User: A methionine lies among the β-strands at this site on a YbjN domain-containing protein from an Alphaproteobacteria bacterium, with several glutamates nearby. A 66-residue minibinder is modelled against it.

Target: MIRIVEKSGDRHMGQRATKDPAYDFVENPNPLDIIEQTAENQRFPYERNADCELILLSGGKWTDQRLCFTFLPDCEALQLMLIFEPRVPERHIEEVLRLIARMNANNWLGHFDYLSDEQLVLFRYGMPLRDSDLTVAQSTDLIELALEACDSFFPALQYVLWGGMKADDAVSASLFETAGEA

Starting binder: ESLWDSYRRAVNGKITIDVLLRFADNPDDPALDADPLIRAVRNHPILRIFAAFLGQMRDQYERRRR

In silico complex, binder last:
């Protein structure tokens, strides 16, 4: 353990000196606590594993969505993801990759990706929290932006998978539906 | 059956970050299959995805801190 050899002055900046001055770092609150608070405040159903994972459920515009948050304390980093079903049939993989590129160009937070080992599409975002806490406002924005991006993506994905549509057409069709607030 | 329905049964509250990272560290080690929790991770796509991403995140973070 690296010890701070000296602390200049008697500064008690609310640093939580009682929280274990023997460590090199100061623990931040678990961001899953903040996400849980946000889910309760906004009435999202959720399931929480005690130390690593919170799954937030939303009805979604088109289908139920499961937004998964994980927090790795040793890295002080939060990750969220939403996995789409079903697996992508091989004949659609190329067009799904084109769709992902087009949708990512229109999305500023997080990204859609295709995992070839699993043949699954997902949305993913990672947020480092070193030297900072997750705020309720940030938690609200993460949830809303992720669910909105996935709501926009879902119909485009369905058009490609079930309609045989080309990615550019699927993107255009999905924009009309989201713009209309259907 | 959806992936999420089978995921909930596979997890059953027992899959922790430690289990996921142990799998991620040695995904091809057959000796780990003696642990039924490792088998659950190996056999479920969502758990494999979680393990891979957590392992990647930890490995990249530790390299930056060293």
């Amino acid at each position: 353990m690296i010890r701070i050899v000296e602390k200049s002055g008697d500064r008690h900046m609310g640093q939580r000196a009682t929280k274990d001055p023997a460590y090199d770092f100061v623990e931040n609150p678990n961001p899953l606590d903040i996400i849980e608070q946000t889910a309760e405040n906004q009435r999202f159903p959720y399931e929480r594993n005690a130390d690593c994972e919170l799954i937030l459920l939303s009805g979604g515009k088109w289908t139920d969505q499961r937004l998964c948050f994980t927090f790795l304390p040793d890295c002080e980093a939060l990750q969220l993801m939403l996995i789409f079903e079903p697996r992508v049939p091989e004949r659609h993989i190329e067009e799904v990759l084109r769709l992902i590129a087009r949708m990512n160009a229109n999305n500023w937070l997080g990204h859609f990706d295709y995992l070839s080992d699993e043949q699954l599409v997902l949305f993913r975002y990672g947020m480092p929290l070193r030297d900072s806490d997750l705020t309720v406002a940030q938690s609200t924005d993460l949830i809303e932006l992720a669910l909105e991006a996935c709501d926009s993506f879902f119909p485009a994905l369905q058009y490609v998978l079930w309609g045989g549509m080309k990615a550019d057409d699927a993107v255009s069709a999905s924009l009309f539906e989201t713009a209309g607030e259907a | 059956e959806s992936l999420w329905d089978s995921y909930r049964r596979a997890v059953n509250g027992k899959i922790t970050i430690d289990v996921l990272l142990r799998f991620a560290d040695n995904p091809d080690d057959p000796a780990l299959d003696a642990d039924p929790l490792i088998r659950a991770v190996r056999n479920h796509p969502i758990l494999r995805i979680f393990a891979a991403f957590l392992g990647q995140m930890r490995d990249q973070y530790e390299r930056r801190r060293r």

How are substitutions in the binder judged?

Expert: All structures and binding changes are computed from modelled interfaces, with nothing measured. Each design is compared with the parent sequence, the best so far.

User: What does I49A do, in the binder's C-terminal helix?

Expert: I49A is expected to be a weaker binder. The isoleucine rests against the target's M81, L115 and E118, whereas alanine only grazes M81 and L115. Small gains elsewhere do not compensate, probably because a methyl group leaves this hydrophobic patch poorly covered.

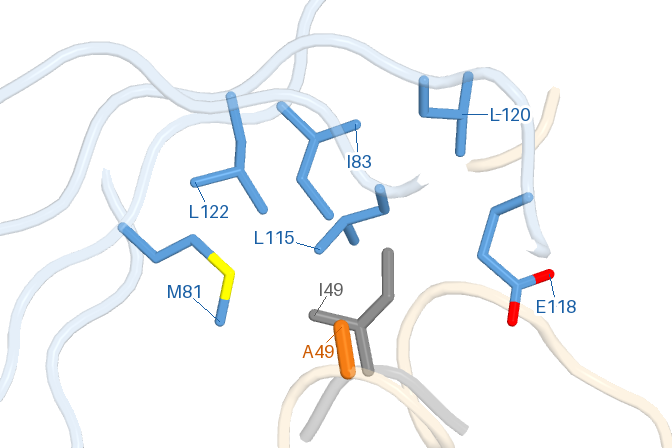
I49A beside the target's M81, L115 and E118, with the old side chain gray, the new one orange and target residues blue. In every panel, a dashed line is a polar contact in that particular model; the description keeps to bonds found in a majority of the models.

User: And Y61I, farther along that helix?

Expert: It is predicted to be harmless, though no improvement. Tyrosine touches the target's D74 and C75, and isoleucine keeps only C75. Meanwhile the binder's R65 gains a hydrogen bond to the C75 backbone, and its M57 reaches the target's A77. The ring seems dispensable.

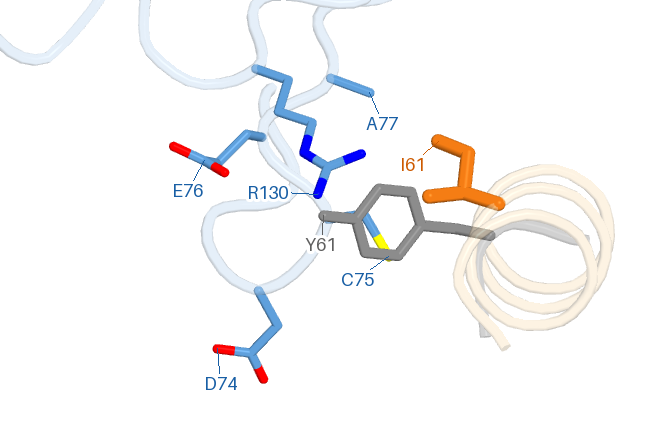
Y61I with the target's D74 and C75.

User: How does R58Q compare?

Expert: R58Q scores level with the parent sequence. Arginine lies against the target's C75, while the shorter glutamine just brushes C75 and L72. The arginine has no salt bridge to lose, which may explain why its charge matters little.

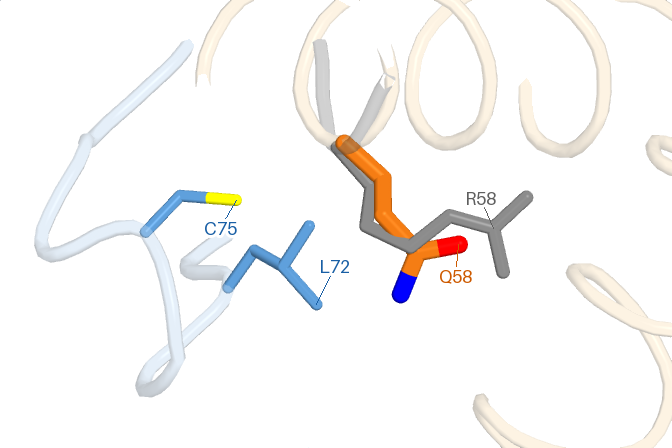
R58Q with the target's L72 and C75.

User: What about F53V?

Expert: Predicted binding is essentially unchanged. Phenylalanine spans the target's Q79, M81, L115, L122 and R124. Valine retains Q79 and M81, and the binder's I49 picks up the target's I83. Despite its broad reach, the ring apparently offers little over a small hydrophobic group.

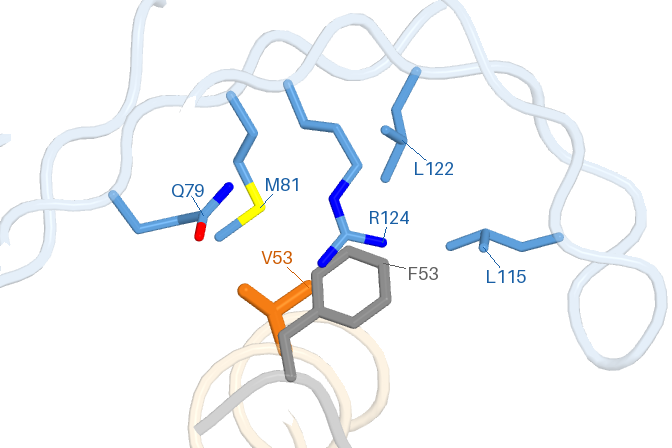
F53V with the target's Q79, M81, L115, L122 and R124.

User: What happens with L3H, in the binder's N-terminal loop?

Expert: L3H is a much poorer predicted binder. Both residues make a backbone hydrogen bond to the target's E85 and contact E85 and L120, so the contacts do not explain the drop. Possibly the polar imidazole is a poor replacement for leucine against the nonpolar L120.

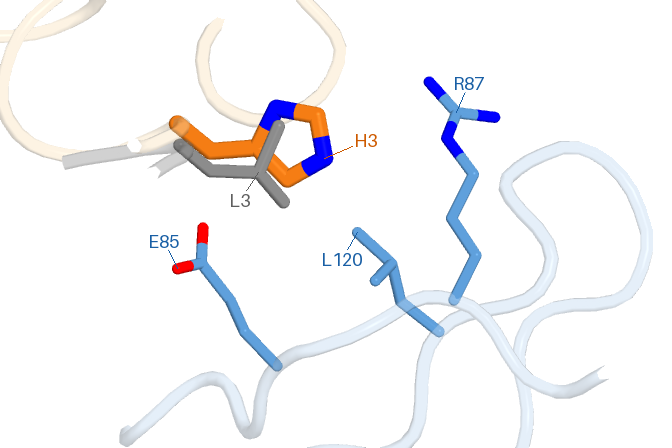
L3H with the target's E85, R87 and L120.

User: And P45H, early in the C-terminal helix?

Expert: It is predicted to be harmful. Proline makes only glancing contact with the target's R87, E118 and L120. Histidine presses against E118 and L120 and hydrogen-bonds to E118, so added contact is no guarantee of improvement. Its bulk may be awkward here, though that is an inference.

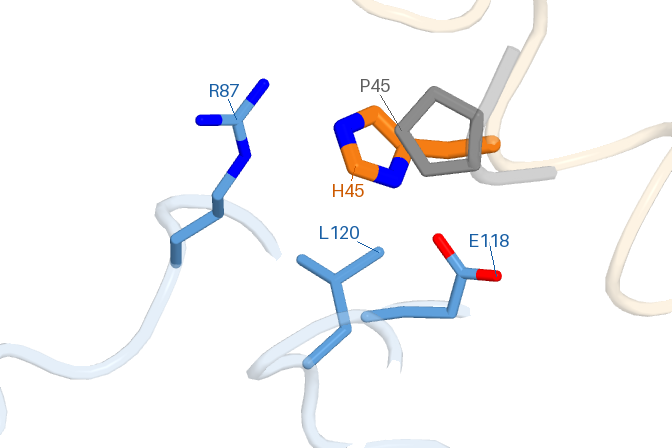
P45H with the target's R87, E118 and L120.

User: How does I17T fare, in the binder's second helix?

Expert: It scores about the same as the parent sequence. Isoleucine meets the target's C52 and L72, and the smaller, more polar threonine keeps just C52. Reaching L72 from here appears optional.

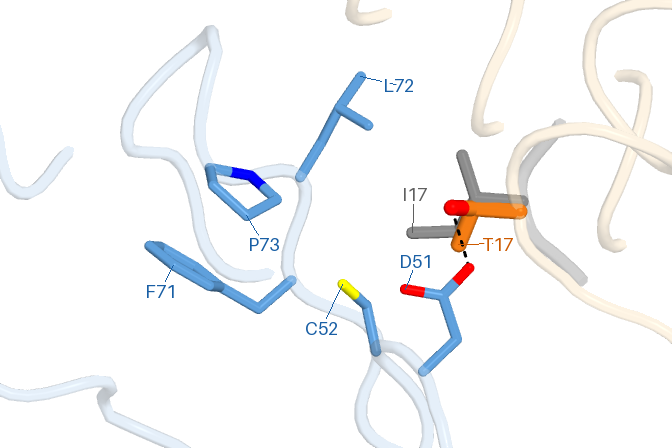
I17T with the target's C52 and L72.

User: What does I49L give?

Expert: A poorer predicted binder. Leucine keeps the target's L115 and E118 but trades M81 for I83 and L122, and the binder's R48 loses its packing against E118. Since alanine also falls short, isoleucine's β-branched shape, and perhaps its hold on M81, seems to matter beyond hydrophobicity alone.

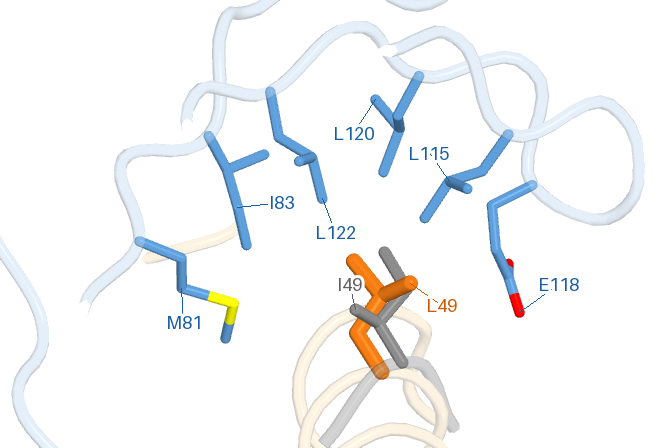
I49L with the target's M81, I83, L115, E118 and L122.

User: And F50R, next door?

Expert: F50R is expected to be a stronger binder, and it becomes the parent sequence. Phenylalanine sits against the target's E53, C68 and M81. Arginine gives up C68, keeps the others and forms a salt bridge with E53, while the binder's R48 loses its packing against E118. A flexible, polar side chain plausibly suits the neighboring carboxylate better than a nonpolar ring does.

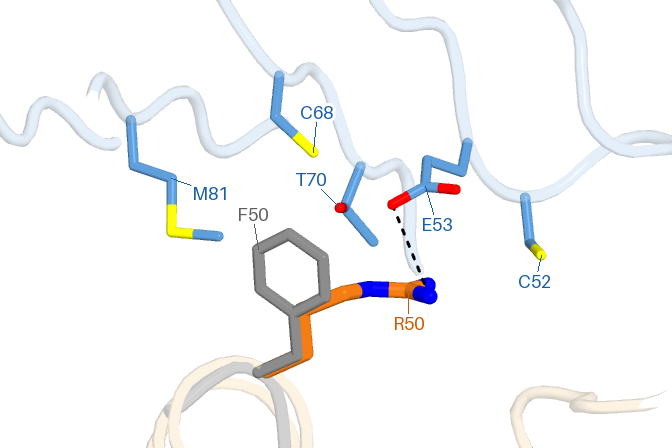
F50R with the target's E53, C68 and M81.

User: With R50 in place, what does P45T do?

Expert: This substitution is predicted to be harmless, without benefit, and is not kept. Where proline hardly engages the target, threonine hydrogen-bonds to R87 and touches E118. The binder's V11 also reaches the target's N49. Threonine may be tolerated better than histidine because it is smaller.

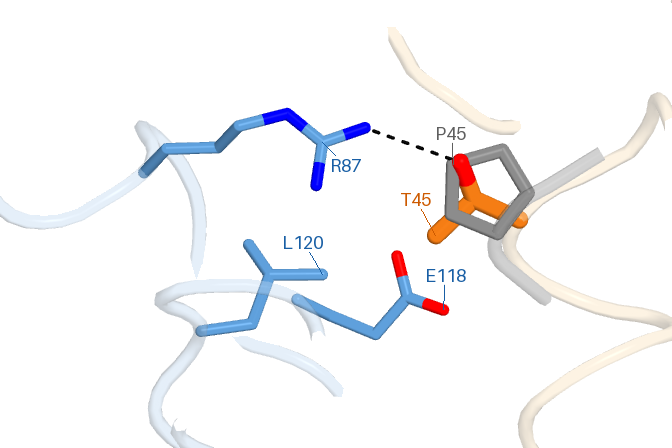
P45T with the target's R87, E118 and L120.

User: What about L54F?

Expert: L54F is neither a better nor a poorer predicted binder. Leucine contacts the target's L72, and phenylalanine extends to T70 as well. There seems to be room for a ring on these strands, but no reward for it.

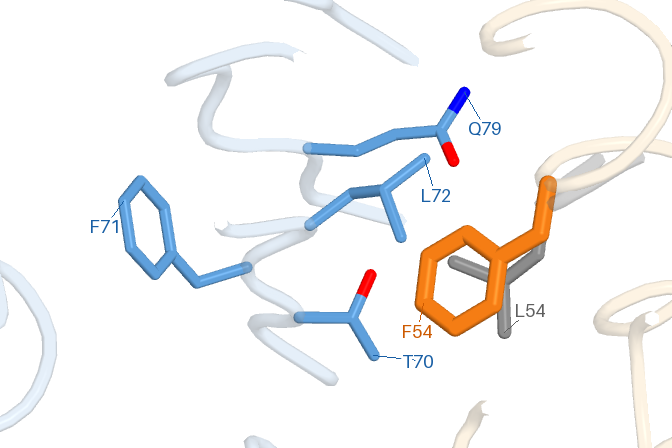
L54F with the target's T70 and L72.

User: How does the combination W4Y/Y7F/R65Y do?

Expert: The design scores below the parent sequence. The binder's W4 covers the target's I55, R66 and C68, while tyrosine reaches only R66. At binder position 7, in the first helix, phenylalanine keeps I55 but loses tyrosine's packing and hydrogen bond with the target's E53. The binder's R65 has no stable partner, and its replacement merely skims the target's R130. The losses at positions 4 and 7 are plausible causes, but no substitution is isolated.

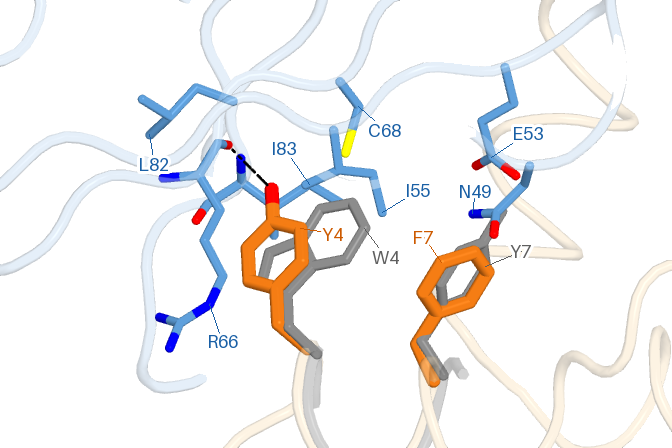
W4Y and Y7F with the target's E53, I55, R66 and C68.

User: And Y7F/R8E/R48K?

Expert: That design is expected to be a far weaker binder. Y7F again removes the hydrogen bond to the target's E53. R8E replaces a salt bridge to the target's E47 with a like-charge pairing, although the glutamate finds a bridge to the target's R66. R48K preserves the bridge to the target's E118 and relieves a close approach to its positive R87. Repulsion at E47 and the missing hydroxyl are reasonable suspects, with their shares unknown.

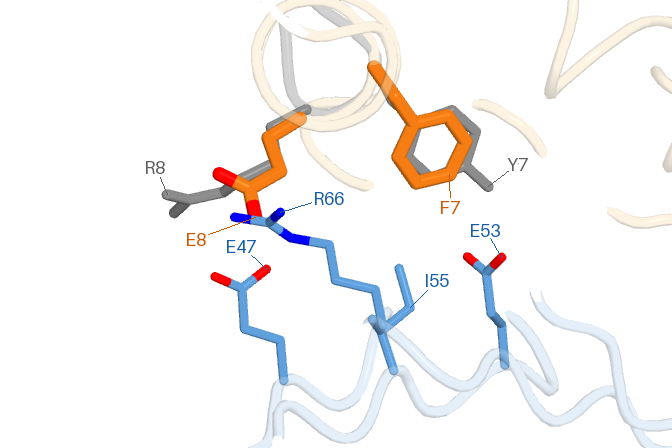
Y7F and R8E with the target's E47, E53, I55 and R66.

User: What does reversing a charge with R50E do?

Expert: R50E is predicted to be harmless, with no gain, so arginine stays. Glutamate still touches the target's M81, but it loses the salt bridge and puts a negative charge near the target's E53. The bridge is therefore unlikely to be the main reason F50R helps. Replacing the ring with a flexible, polar side chain fits both results, although the contacts do not settle it.

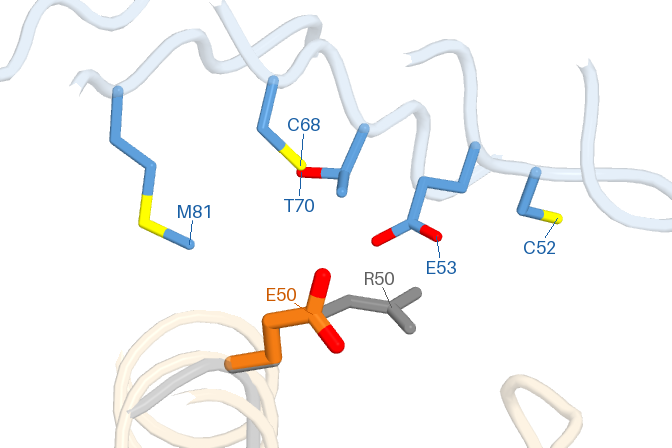
R50E with the target's E53 and M81.

User: How about P45T/F53L/Q56E?

Expert: It scores above the parent sequence and is carried forward. The binder's T45 hydrogen-bonds to the target's R87, which proline only brushes. Its L53 gives up the ring's contacts with the target's L115, L122 and R124, keeps Q79 and M81, and adds a backbone hydrogen bond to Q79. Q56E turns a hydrogen bond with R124 into a salt bridge.

Elsewhere, the binder's S2 gains a hydrogen bond to the target's E85, its I49 takes over the target's I83 from I46, and its L54 leaves the target's L72. P45T alone is neutral, which points toward the other substitutions or the combination, but none can be credited individually.

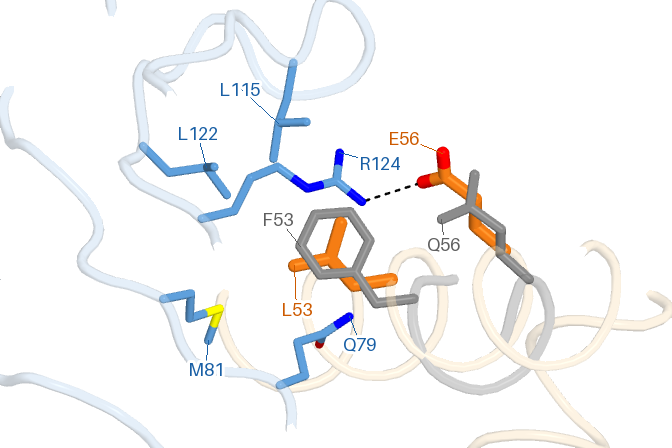
F53L and Q56E with the target's Q79, M81, L115, L122 and R124.

User: Which design is best overall?

Expert: The one carrying P45T/F50R/F53L/Q56E. It is a far better predicted binder than the start, and its interface is modelled with confidence.

Final binder: ESLWDSYRRAVNGKITIDVLLRFADNPDDPALDADPLIRAVRNHTILRIRAALLGEMRDQYERRRR

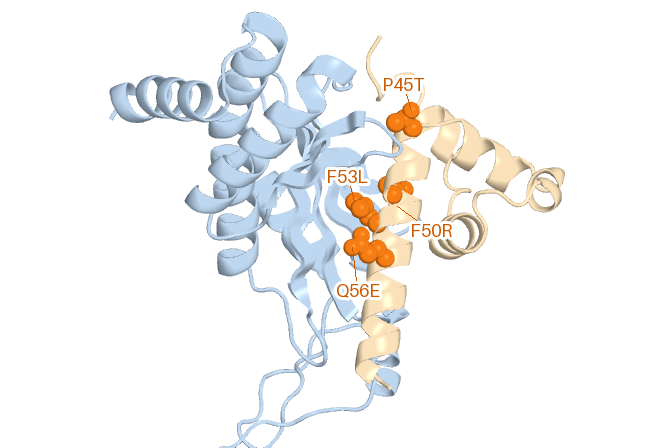
The final complex, with the target pale blue, the binder pale orange and side chains that differ from the start as orange spheres.

User: What does this target want from a binder?

Expert: The predictions favor well-fitted hydrophobic side chains at binder positions 49 and 3: isoleucine against the target's M81, I83 and L115, and leucine against its L120. They also favor keeping the binder's W4 over the target's I55, R66 and C68, its Y7 bonded to E53 and its R8 paired with E47, though that evidence comes only from combined substitutions.

Binder position 50 does better with a flexible, polar residue than with phenylalanine, and either charge appears acceptable. Leucine at 53 and glutamate at 56, facing the target's Q79 and R124, are favored as a set with threonine at 45. Binder positions 17, 54, 58 and 61 tolerate the replacements tried.

The predictions argue against histidine at binder positions 3 and 45, alanine or leucine at 49 and, less certainly, a negative charge at 8 facing the target's E47.